The binder covers a mostly helical surface on a TetR family transcriptional regulator C-terminal domain-containing protein from an unclassified Streptomyces. Charged side chains lie there alongside alanines, leucines and a tryptophan, facing helices 2 and 3 of an 86-residue minibinder.

Target sequence: MAHYLAGAVDDDRDTCIARYELFLEVARRPHLRPALDAWGDAQRRAFAVELAAAGADDPEGDAAHLLTLLNGLILEQLAAPEPDFERTRLRPAIERYLVGPGSGGAM

Starting binder: SEEEEIEEFEEEAEEMIEEEDVDEEMVEELVEVFVELFRRYRRRRRALSDDDDDDDDEEDELRAQMNAYKSVLRDVVRHAKKSPRQ

A model of the two together, with the target as the first chain:
Amino acid sequence: MAHYLAGAVDDDRDTCIARYELFLEVARRPHLRPALDAWGDAQRRAFAVELAAAGADDPEGDAAHLLTLLNGLILEQLAAPEPDFERTRLRPAIERYLVGPGSGGAM
Amino acid sequence: SEEEEIEEFEEEAEEMIEEEDVDEEMVEELVEVFVELFRRYRRRRRALSDDDDDDDDEEDELRAQMNAYKSVLRDVVRHAKKSPRQ
């Protein structure tokens, strides 16, 4: 998950930007919203599969929260690129969400 | 050129309509969005650079940008196509 997202930002920056450009344009085009919903649902389901494998109690809800967090990090990186984005921002954010106080898995 | 890249993009969208079980009107509207974004991209690029004598760099950048839009279009259409009933 983090590796895939880092690859999209670092190696395929134009495509990454194009995704967000599309989201903003659809805000004014309600006919397109079902297509964007289907597209976003597919991403969320893929993340939920990985979270369930990692032992999450609510993988669908966790996937939604992680997508929101990661989209924010990616937008910041696109606007102001920093080196080593995966190691310094993406992996710590995912790890903190999965292992930190917000996770139900810690005993 | 800008117009050649737009024509190629529109041809690829027509292929998606023929190959995928998708709503043609939706794909056509997606095409309108990406063509508008592409024209904005070219205007911004020209506004940010003084007259640059290297037209080959511009052509490469326009093609790369349109390839990015093609990639996103394909991904959206793939997840929006209607599934045949089993």

All structures and binding outcomes here are computed, not measured. Each variant is built from and compared with the current lead, initially the starting binder. Mutations always refer to the binder.

## Variant 1

What happens with L30A and V33I in helix 2, plus A80H in helix 3?

Result: Predicted affinity is lower, so the starting binder stays. A30 loses the leucine's contact with target L32, and binder Y69 loses its hydrogen bond to target E21. I33 newly reaches target L22 and H80 meets target A35, but these gains apparently do not compensate.

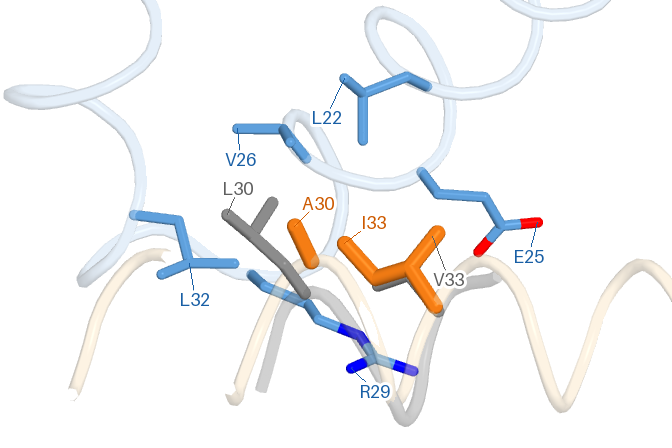
V33I and L30A near target L22, E25, R29 and L32, with old side chains gray, new ones orange and target residues blue. Each close-up shows one of several predicted models, with close polar atoms joined by dashes; the description keeps to bonds found in a majority of the models.

## Variant 2

How does V33I fare alongside L37Y in helix 2 and D75E in helix 3?

Result: The variant comes out ahead in the prediction and becomes the current lead, carrying all three mutations forward. Y37 lies against target E21 and E25, as leucine did, but adds hydrogen bonds to the E21 backbone and to E25. I33 keeps valine's partners, while E75 still touches target W39 without aspartate's hydrogen bond. Binder E32 also loses its salt bridge to target R29. Tyrosine's hydroxyl suits this acidic patch and plausibly contributes, though its effect is not isolated.

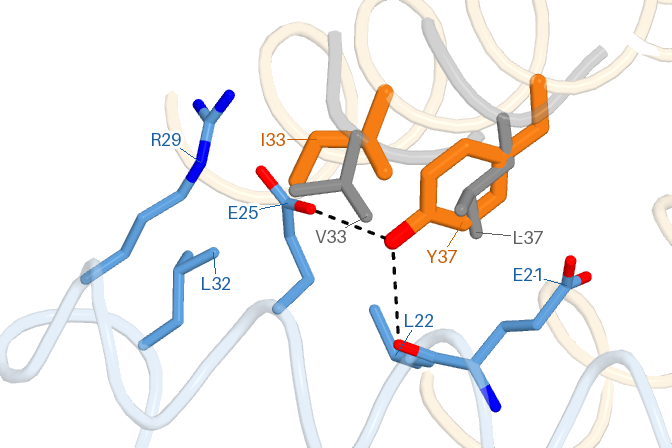
L37Y and V33I beside target E21, L22, E25, R29 and L32.

## Variant 3

What follows from F34L in helix 2 with Q65R and H79A in helix 3?

Result: These mutations are predicted to impair binding. R65 forms salt bridges with target D14 and E21, but two rings disappear. L34 only grazes target L22, where phenylalanine rested, and A79 keeps target A38 while losing W39 and A42. The lost packing may outweigh the new charge pairing.

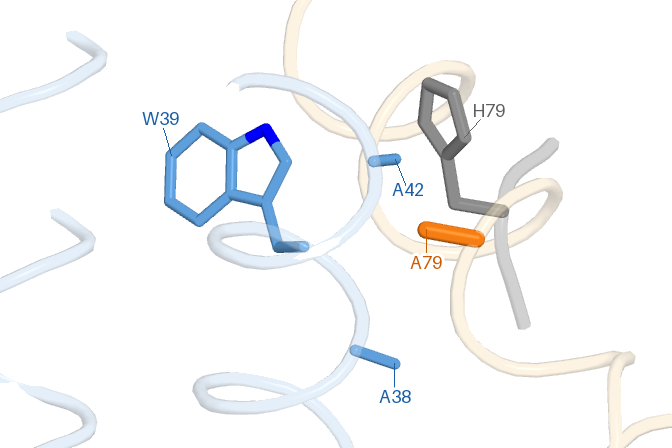
H79A facing target A38, W39 and A42.

## Variant 4

Consider L48A in helix 2, S49A in the following loop and A80L in helix 3. How do they compare?

Result: The variant comes out behind in the prediction. Positions 48 and 49 have no lasting target contact before or after. L80 reaches target A35, while binder E75 leaves target W39 for a salt bridge with R19, and binder H79 loses target A38. The larger leucine may shift helix 3 unfavorably.

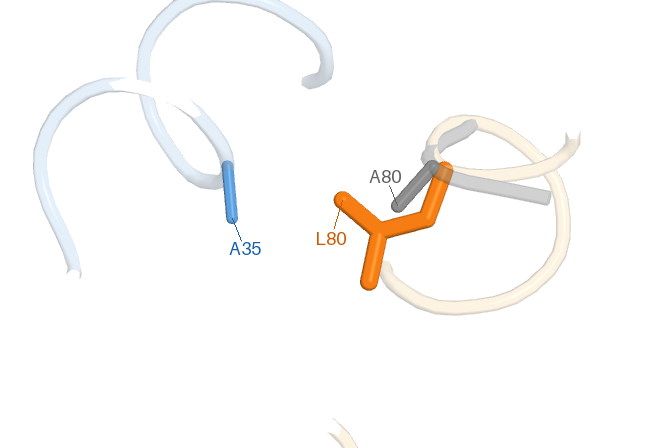
A80L next to target A35.

## Variant 5

What does E29Q in helix 2 do together with A68R and H79I in helix 3?

Result: Predicted affinity is far lower, and no reliable bound arrangement emerges. In the current lead, E29 forms a salt bridge with target R29, hydrogen-bonds to H31 and touches L32. Glutamine removes that charge, arginine may crowd the space A68 occupies beside target D14 and T15, and isoleucine removes the ring beside target W39. Any could contribute.

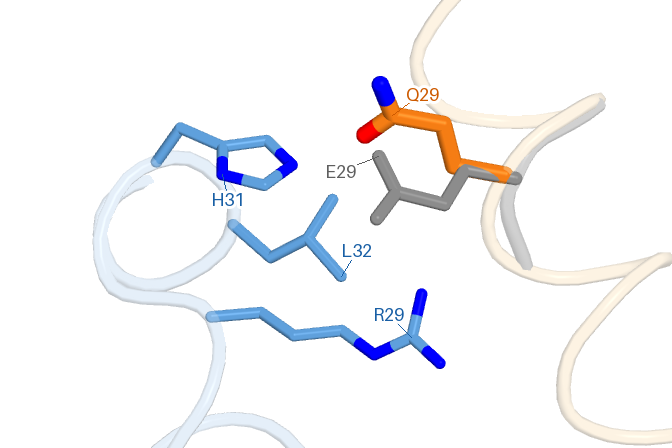
E29Q near target R29, H31 and L32, with the variant laid onto the earlier design's pose.

## Variant 6

How do D60E, Q65R and H79A, all in helix 3, affect the complex?

Result: Predicted affinity is about the same, and the current lead stays. Position 60 remains off the interface. R65 pairs with target D14, while A79 retains only W39 of histidine's target partners, so gain and loss may cancel. Variant 3 differs by having F34L instead of D60E, which suggests that shrinking F34 was costly there.

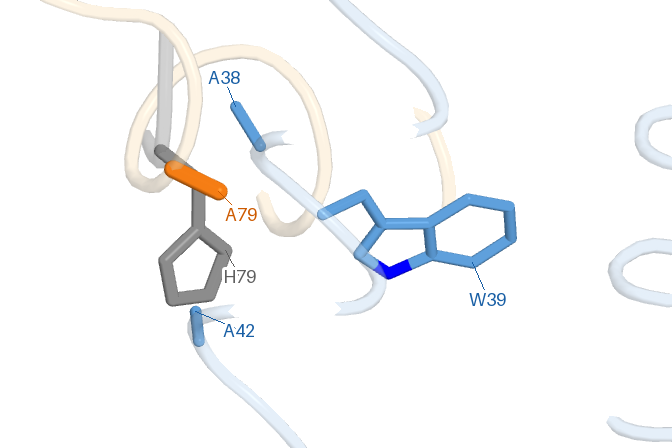
H79A alongside target A38, W39 and A42.

## Variant 7

What is the effect of Q65A, V72I and E75D in helix 3?

Result: They are predicted to destabilize the complex strongly. A65 loses glutamine's faint contact with target D14. I72 keeps target R19 and W39 but loses A18. D75 still touches target W39, whereas binder H79 no longer does. Isoleucine's extra carbon may unsettle a close fit, though these small contact changes hardly explain so large a drop.

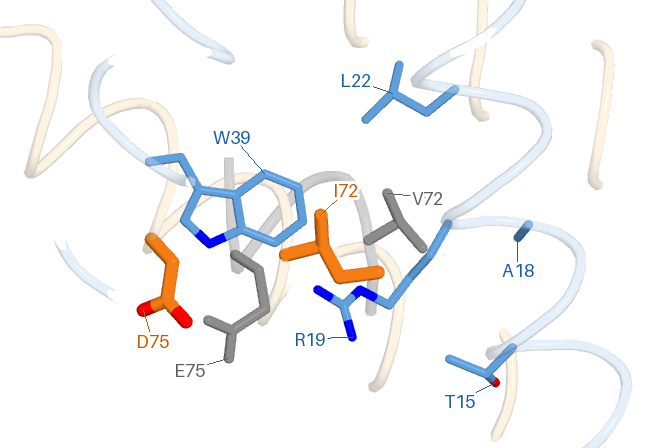
V72I and E75D among target T15, A18, R19, L22 and W39.

## Variant 8

Where do E29F in helix 2 and Y69E and E75V in helix 3 leave the binder?

Result: It falls far behind in the prediction, with no dependable placement on the target. Phenylalanine cannot reproduce E29's salt bridge to target R29. E69 replaces a ring resting on target A18 with a negative charge that target E21 may repel. V75 also shortens a side chain that touched target W39.

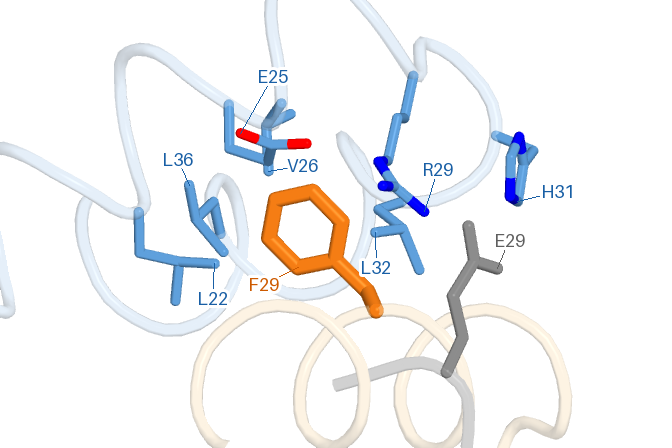
E29F near target E25, R29, H31 and L32, with the variant superimposed on the earlier design's pose.

## Variant 9

What comes of I33M and F34M in helix 2 with A68S in helix 3?

Result: The combination is predicted to impair binding severely, and the binder's position becomes uncertain. Flexible methionines replace the branched I33, which lay against target E25 and R29, and the F34 ring on target L22. Serine adds polarity beside target D14 and T15. Side-chain shape may matter in helix 2, since hydrophobicity there is largely preserved.

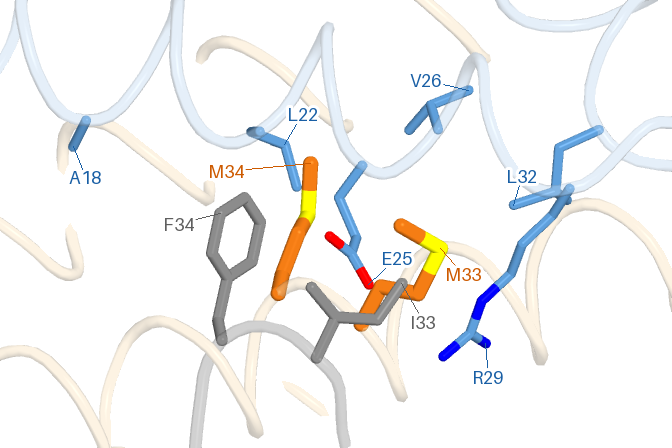
I33M and F34M near target A18, L22, E25, R29 and L32.

## Variant 10

How does the binder respond to M26Q and I33L in helix 2 and V72R in helix 3?

Result: Predicted affinity is much lower, and the modelled complex is unreliable. M26 only brushed target L32 and A35, and I33L moves a branch point beside target E25 and R29. V72R is the likeliest culprit, putting a long, positive side chain where valine nestled among target A18, R19 and W39.

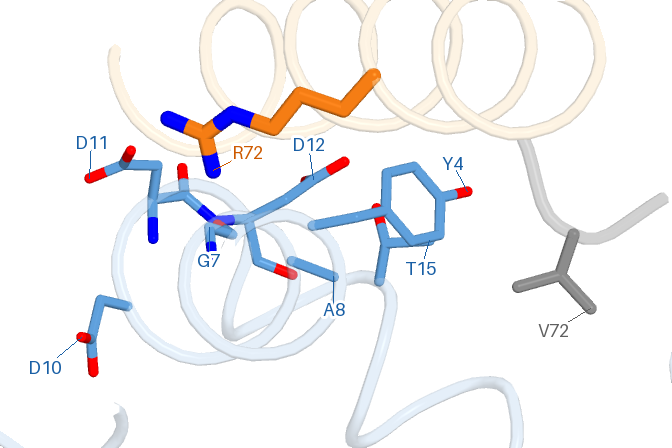
V72R with target residues including D10, D11, D12 and T15, the variant laid onto the earlier design's pose.

## Variant 11

What if helix 2 takes E29R and F34W while helix 3 takes Q65E?

Result: The mutations are predicted to destabilize the complex greatly, leaving no trustworthy binding geometry. Binder R29 would face the like charge of target R29, and E65 that of target D14. Tryptophan may also be too large for phenylalanine's place on target L22.

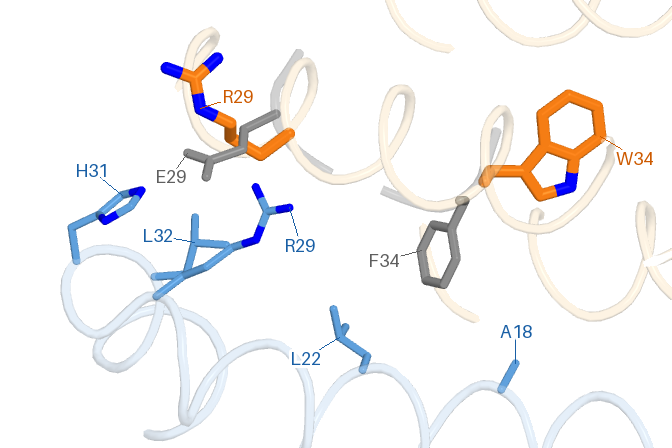
E29R and F34W near target L22, R29, H31 and L32, with the variant overlaid on the earlier design's pose.

## Variant 12

What do R42A in helix 2, Q65R in helix 3 and S83A in the terminal loop do together?

Result: They are predicted to improve binding, and all three pass into the new current lead. R65 turns a glancing contact with target D14 into a salt bridge. Binder Y69 regains its hydrogen bond to target E21, although binder Y37 loses its bond to that residue's backbone. Positions 42 and 83 stay off the interface. The salt bridge is the likeliest benefit, and unlike in variants 3 and 6, it comes with both F34 and H79 intact.

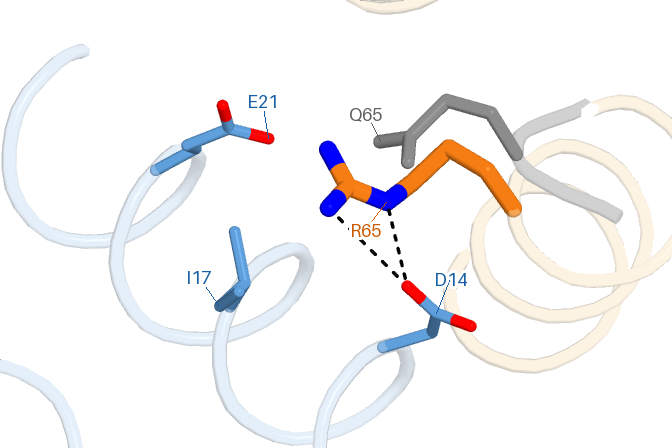
Q65R beside target D14, I17 and E21.

## Variant 13

How do M26F and E29R in helix 2 combine with A68F in helix 3?

Result: The variant comes out far behind in the prediction and cannot be placed with confidence. Arginine again reverses the charge facing target R29. F68 may overfill alanine's space against target D14 and T15, while F26 adds bulk near target L32 and A35.

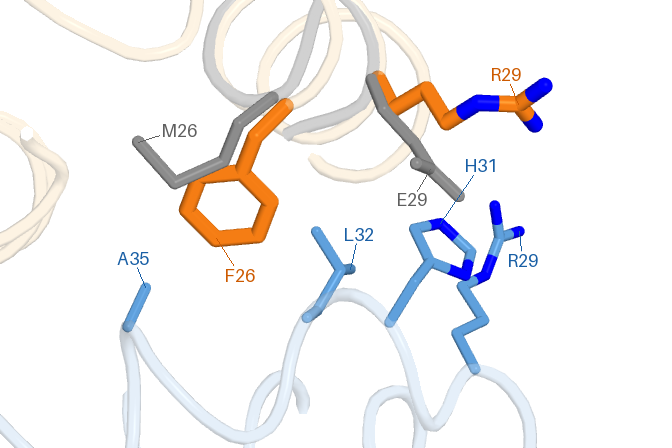
E29R and M26F near target R29, H31, L32 and A35, with the variant laid onto the earlier design's pose.

## Variant 14

What changes with I33T and Y37H in helix 2 and V72I in helix 3?

Result: Predicted affinity is sharply lower. T33 adds a hydrogen bond to target R29, and I72 extends its contacts to target T15 and R19. However, H37 keeps only target E21, giving up tyrosine's contact and hydrogen bond with E25. Binder E36 also approaches target E25, bringing like charges together. Weaker pairing at E25 may be responsible, as may crowding by I72.

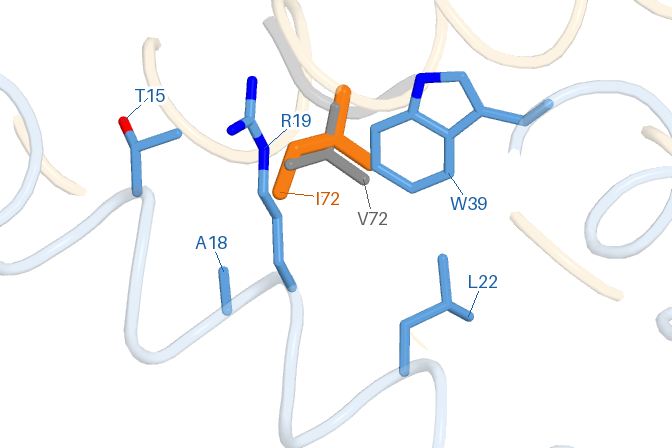
V72I among target T15, A18, R19, L22 and W39.

## Variant 15

What is the outcome of E29D in helix 2 with E75Q and V76A in helix 3?

Result: These mutations are predicted to impair binding substantially. D29 keeps the charge and the hydrogen bond to target H31 but loses the salt bridge to target R29, suggesting that length matters too. Q75 and A76 both still touch target W39, though alanine offers it less nonpolar surface.

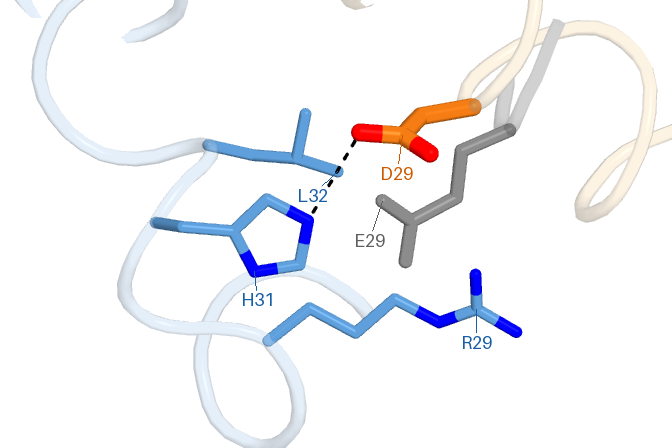
E29D facing target R29, H31 and L32.

## Variant 16

How does the binder fare with E29N and Y37F in helix 2 and V76N in helix 3?

Result: It lands well behind in the prediction. N29 retains only target L32, losing both the salt bridge and the hydrogen bond. F37 adds contact with target L22 but has no hydroxyl to bond with target E25. Polar N76 merely skims target W39, which binder V72 also leaves. All three sites plausibly contribute.

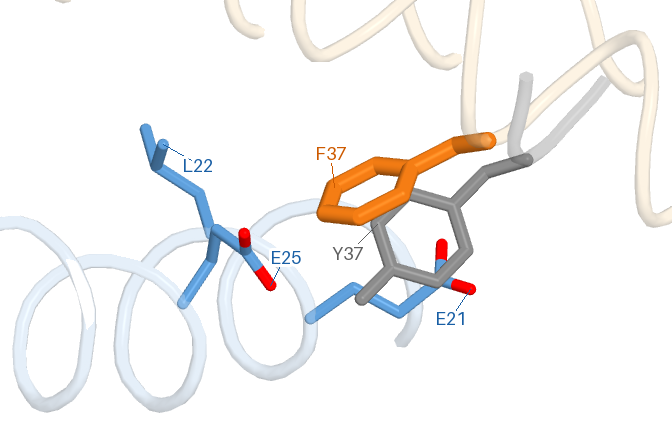
Y37F against target E21, L22 and E25.

## Variant 17

What follows when E29M in helix 2 joins R65A and Y69S in helix 3?

Result: The set is predicted to destabilize the complex severely, and no clear docking arrangement remains. M29 and A65 lack the charges that paired with target R29 and D14. Serine is probably too short to replace tyrosine's contact with target A18 and hydrogen bond to E21.

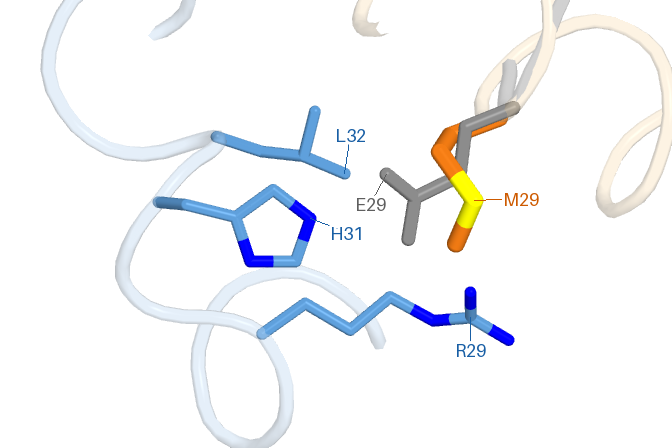
E29M near target R29, H31 and L32, with the variant superimposed on the earlier design's pose.

## Variant 18

What do R65Y, Y69W and V72T do along helix 3?

Result: Predicted affinity is far lower, with the binder's placement unresolved. Y65 cannot form a salt bridge with target D14. W69 enlarges the ring and removes the hydroxyl that faced target E21. T72 keeps valine's shape but brings a polar group to target A18 and W39, a probable mismatch.

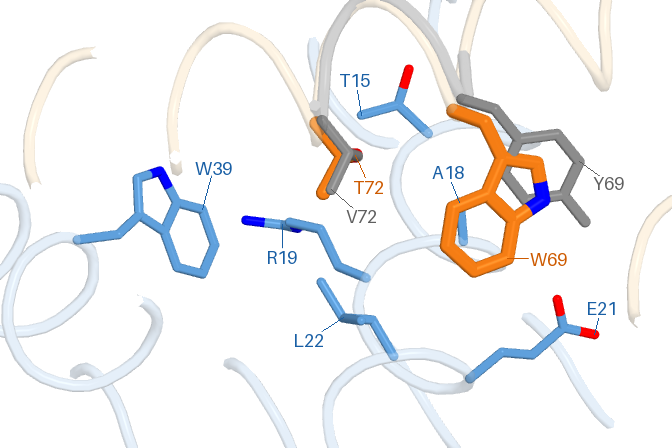
V72T and Y69W among target T15, A18, R19, E21, L22 and W39.

## Variant 19

How do E29Q and I33M in helix 2 work with A68S in helix 3?

Result: The variant trails by a wide margin in the prediction. S68 gains hydrogen bonds to target T15, but Q29 keeps only a contact with target H31. M33 leaves target R29 and reaches L22 and L32, while binder F34 loses target L22 and binder Y69 loses its bond to target E21. Binder E36 now pairs with target R29, apparently without making up for these losses.

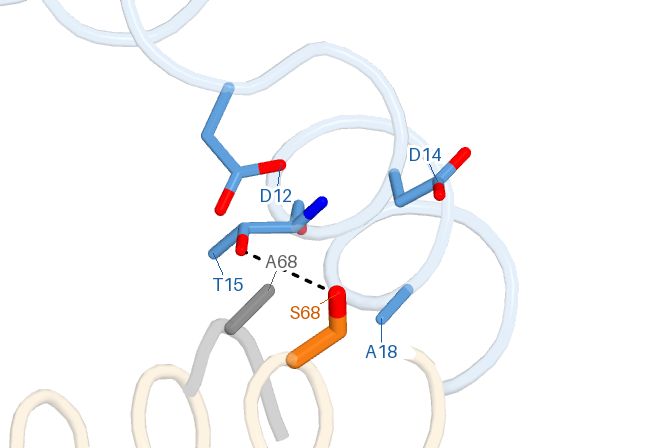
A68S beside target D12, D14, T15 and A18.

## The resulting binder

Variant 12 is the best design overall, with a confidently modelled interface and predicted affinity far higher than the starting binder's. It carries V33I, L37Y, R42A, Q65R, D75E and S83A.

Final binder: SEEEEIEEFEEEAEEMIEEEDVDEEMVEELVEIFVEYFRRYARRRRALSDDDDDDDDEEDELRARMNAYKSVLREVVRHAKKAPRQ

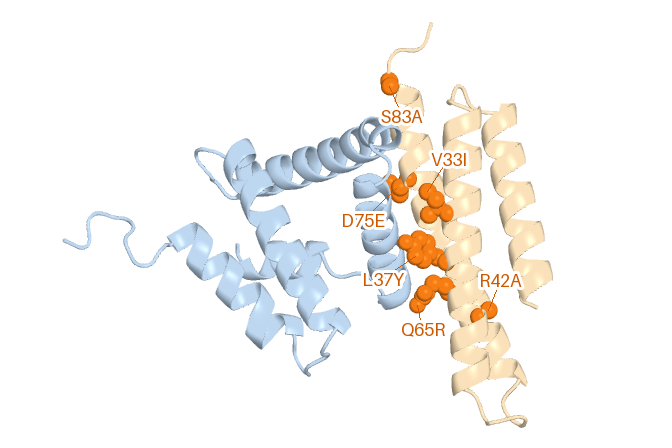
The whole final complex, with the target pale blue, the binder pale orange and side chains that differ from the start as orange spheres.

## What this target wants

Because mutations came in groups, preferences at single positions are inferences. The predictions favor complementary charges at both ends of the site: binder E29, long enough to reach target R29, and binder R65 opposite target D14. Every variant replacing E29 falls far behind. Between these ends, they favor tyrosines at binder positions 37 and 69, whose rings provide packing while their hydroxyls bond to target E25 and E21.

They also favor closely fitted binder side chains: I33 against target E25 and R29, F34 on target L22, a small A68 by target D14 and T15, and V72 between target A18 and W39. Binder E75, V76 and H79 complete the cover over that tryptophan.

The predictions argue against facing the target's charges with like charges, enlarging binder positions 68 or 72, making 72 or 76 polar, and removing the rings at 34, 69 or 79. A new contact seems to help only when the existing fit largely survives.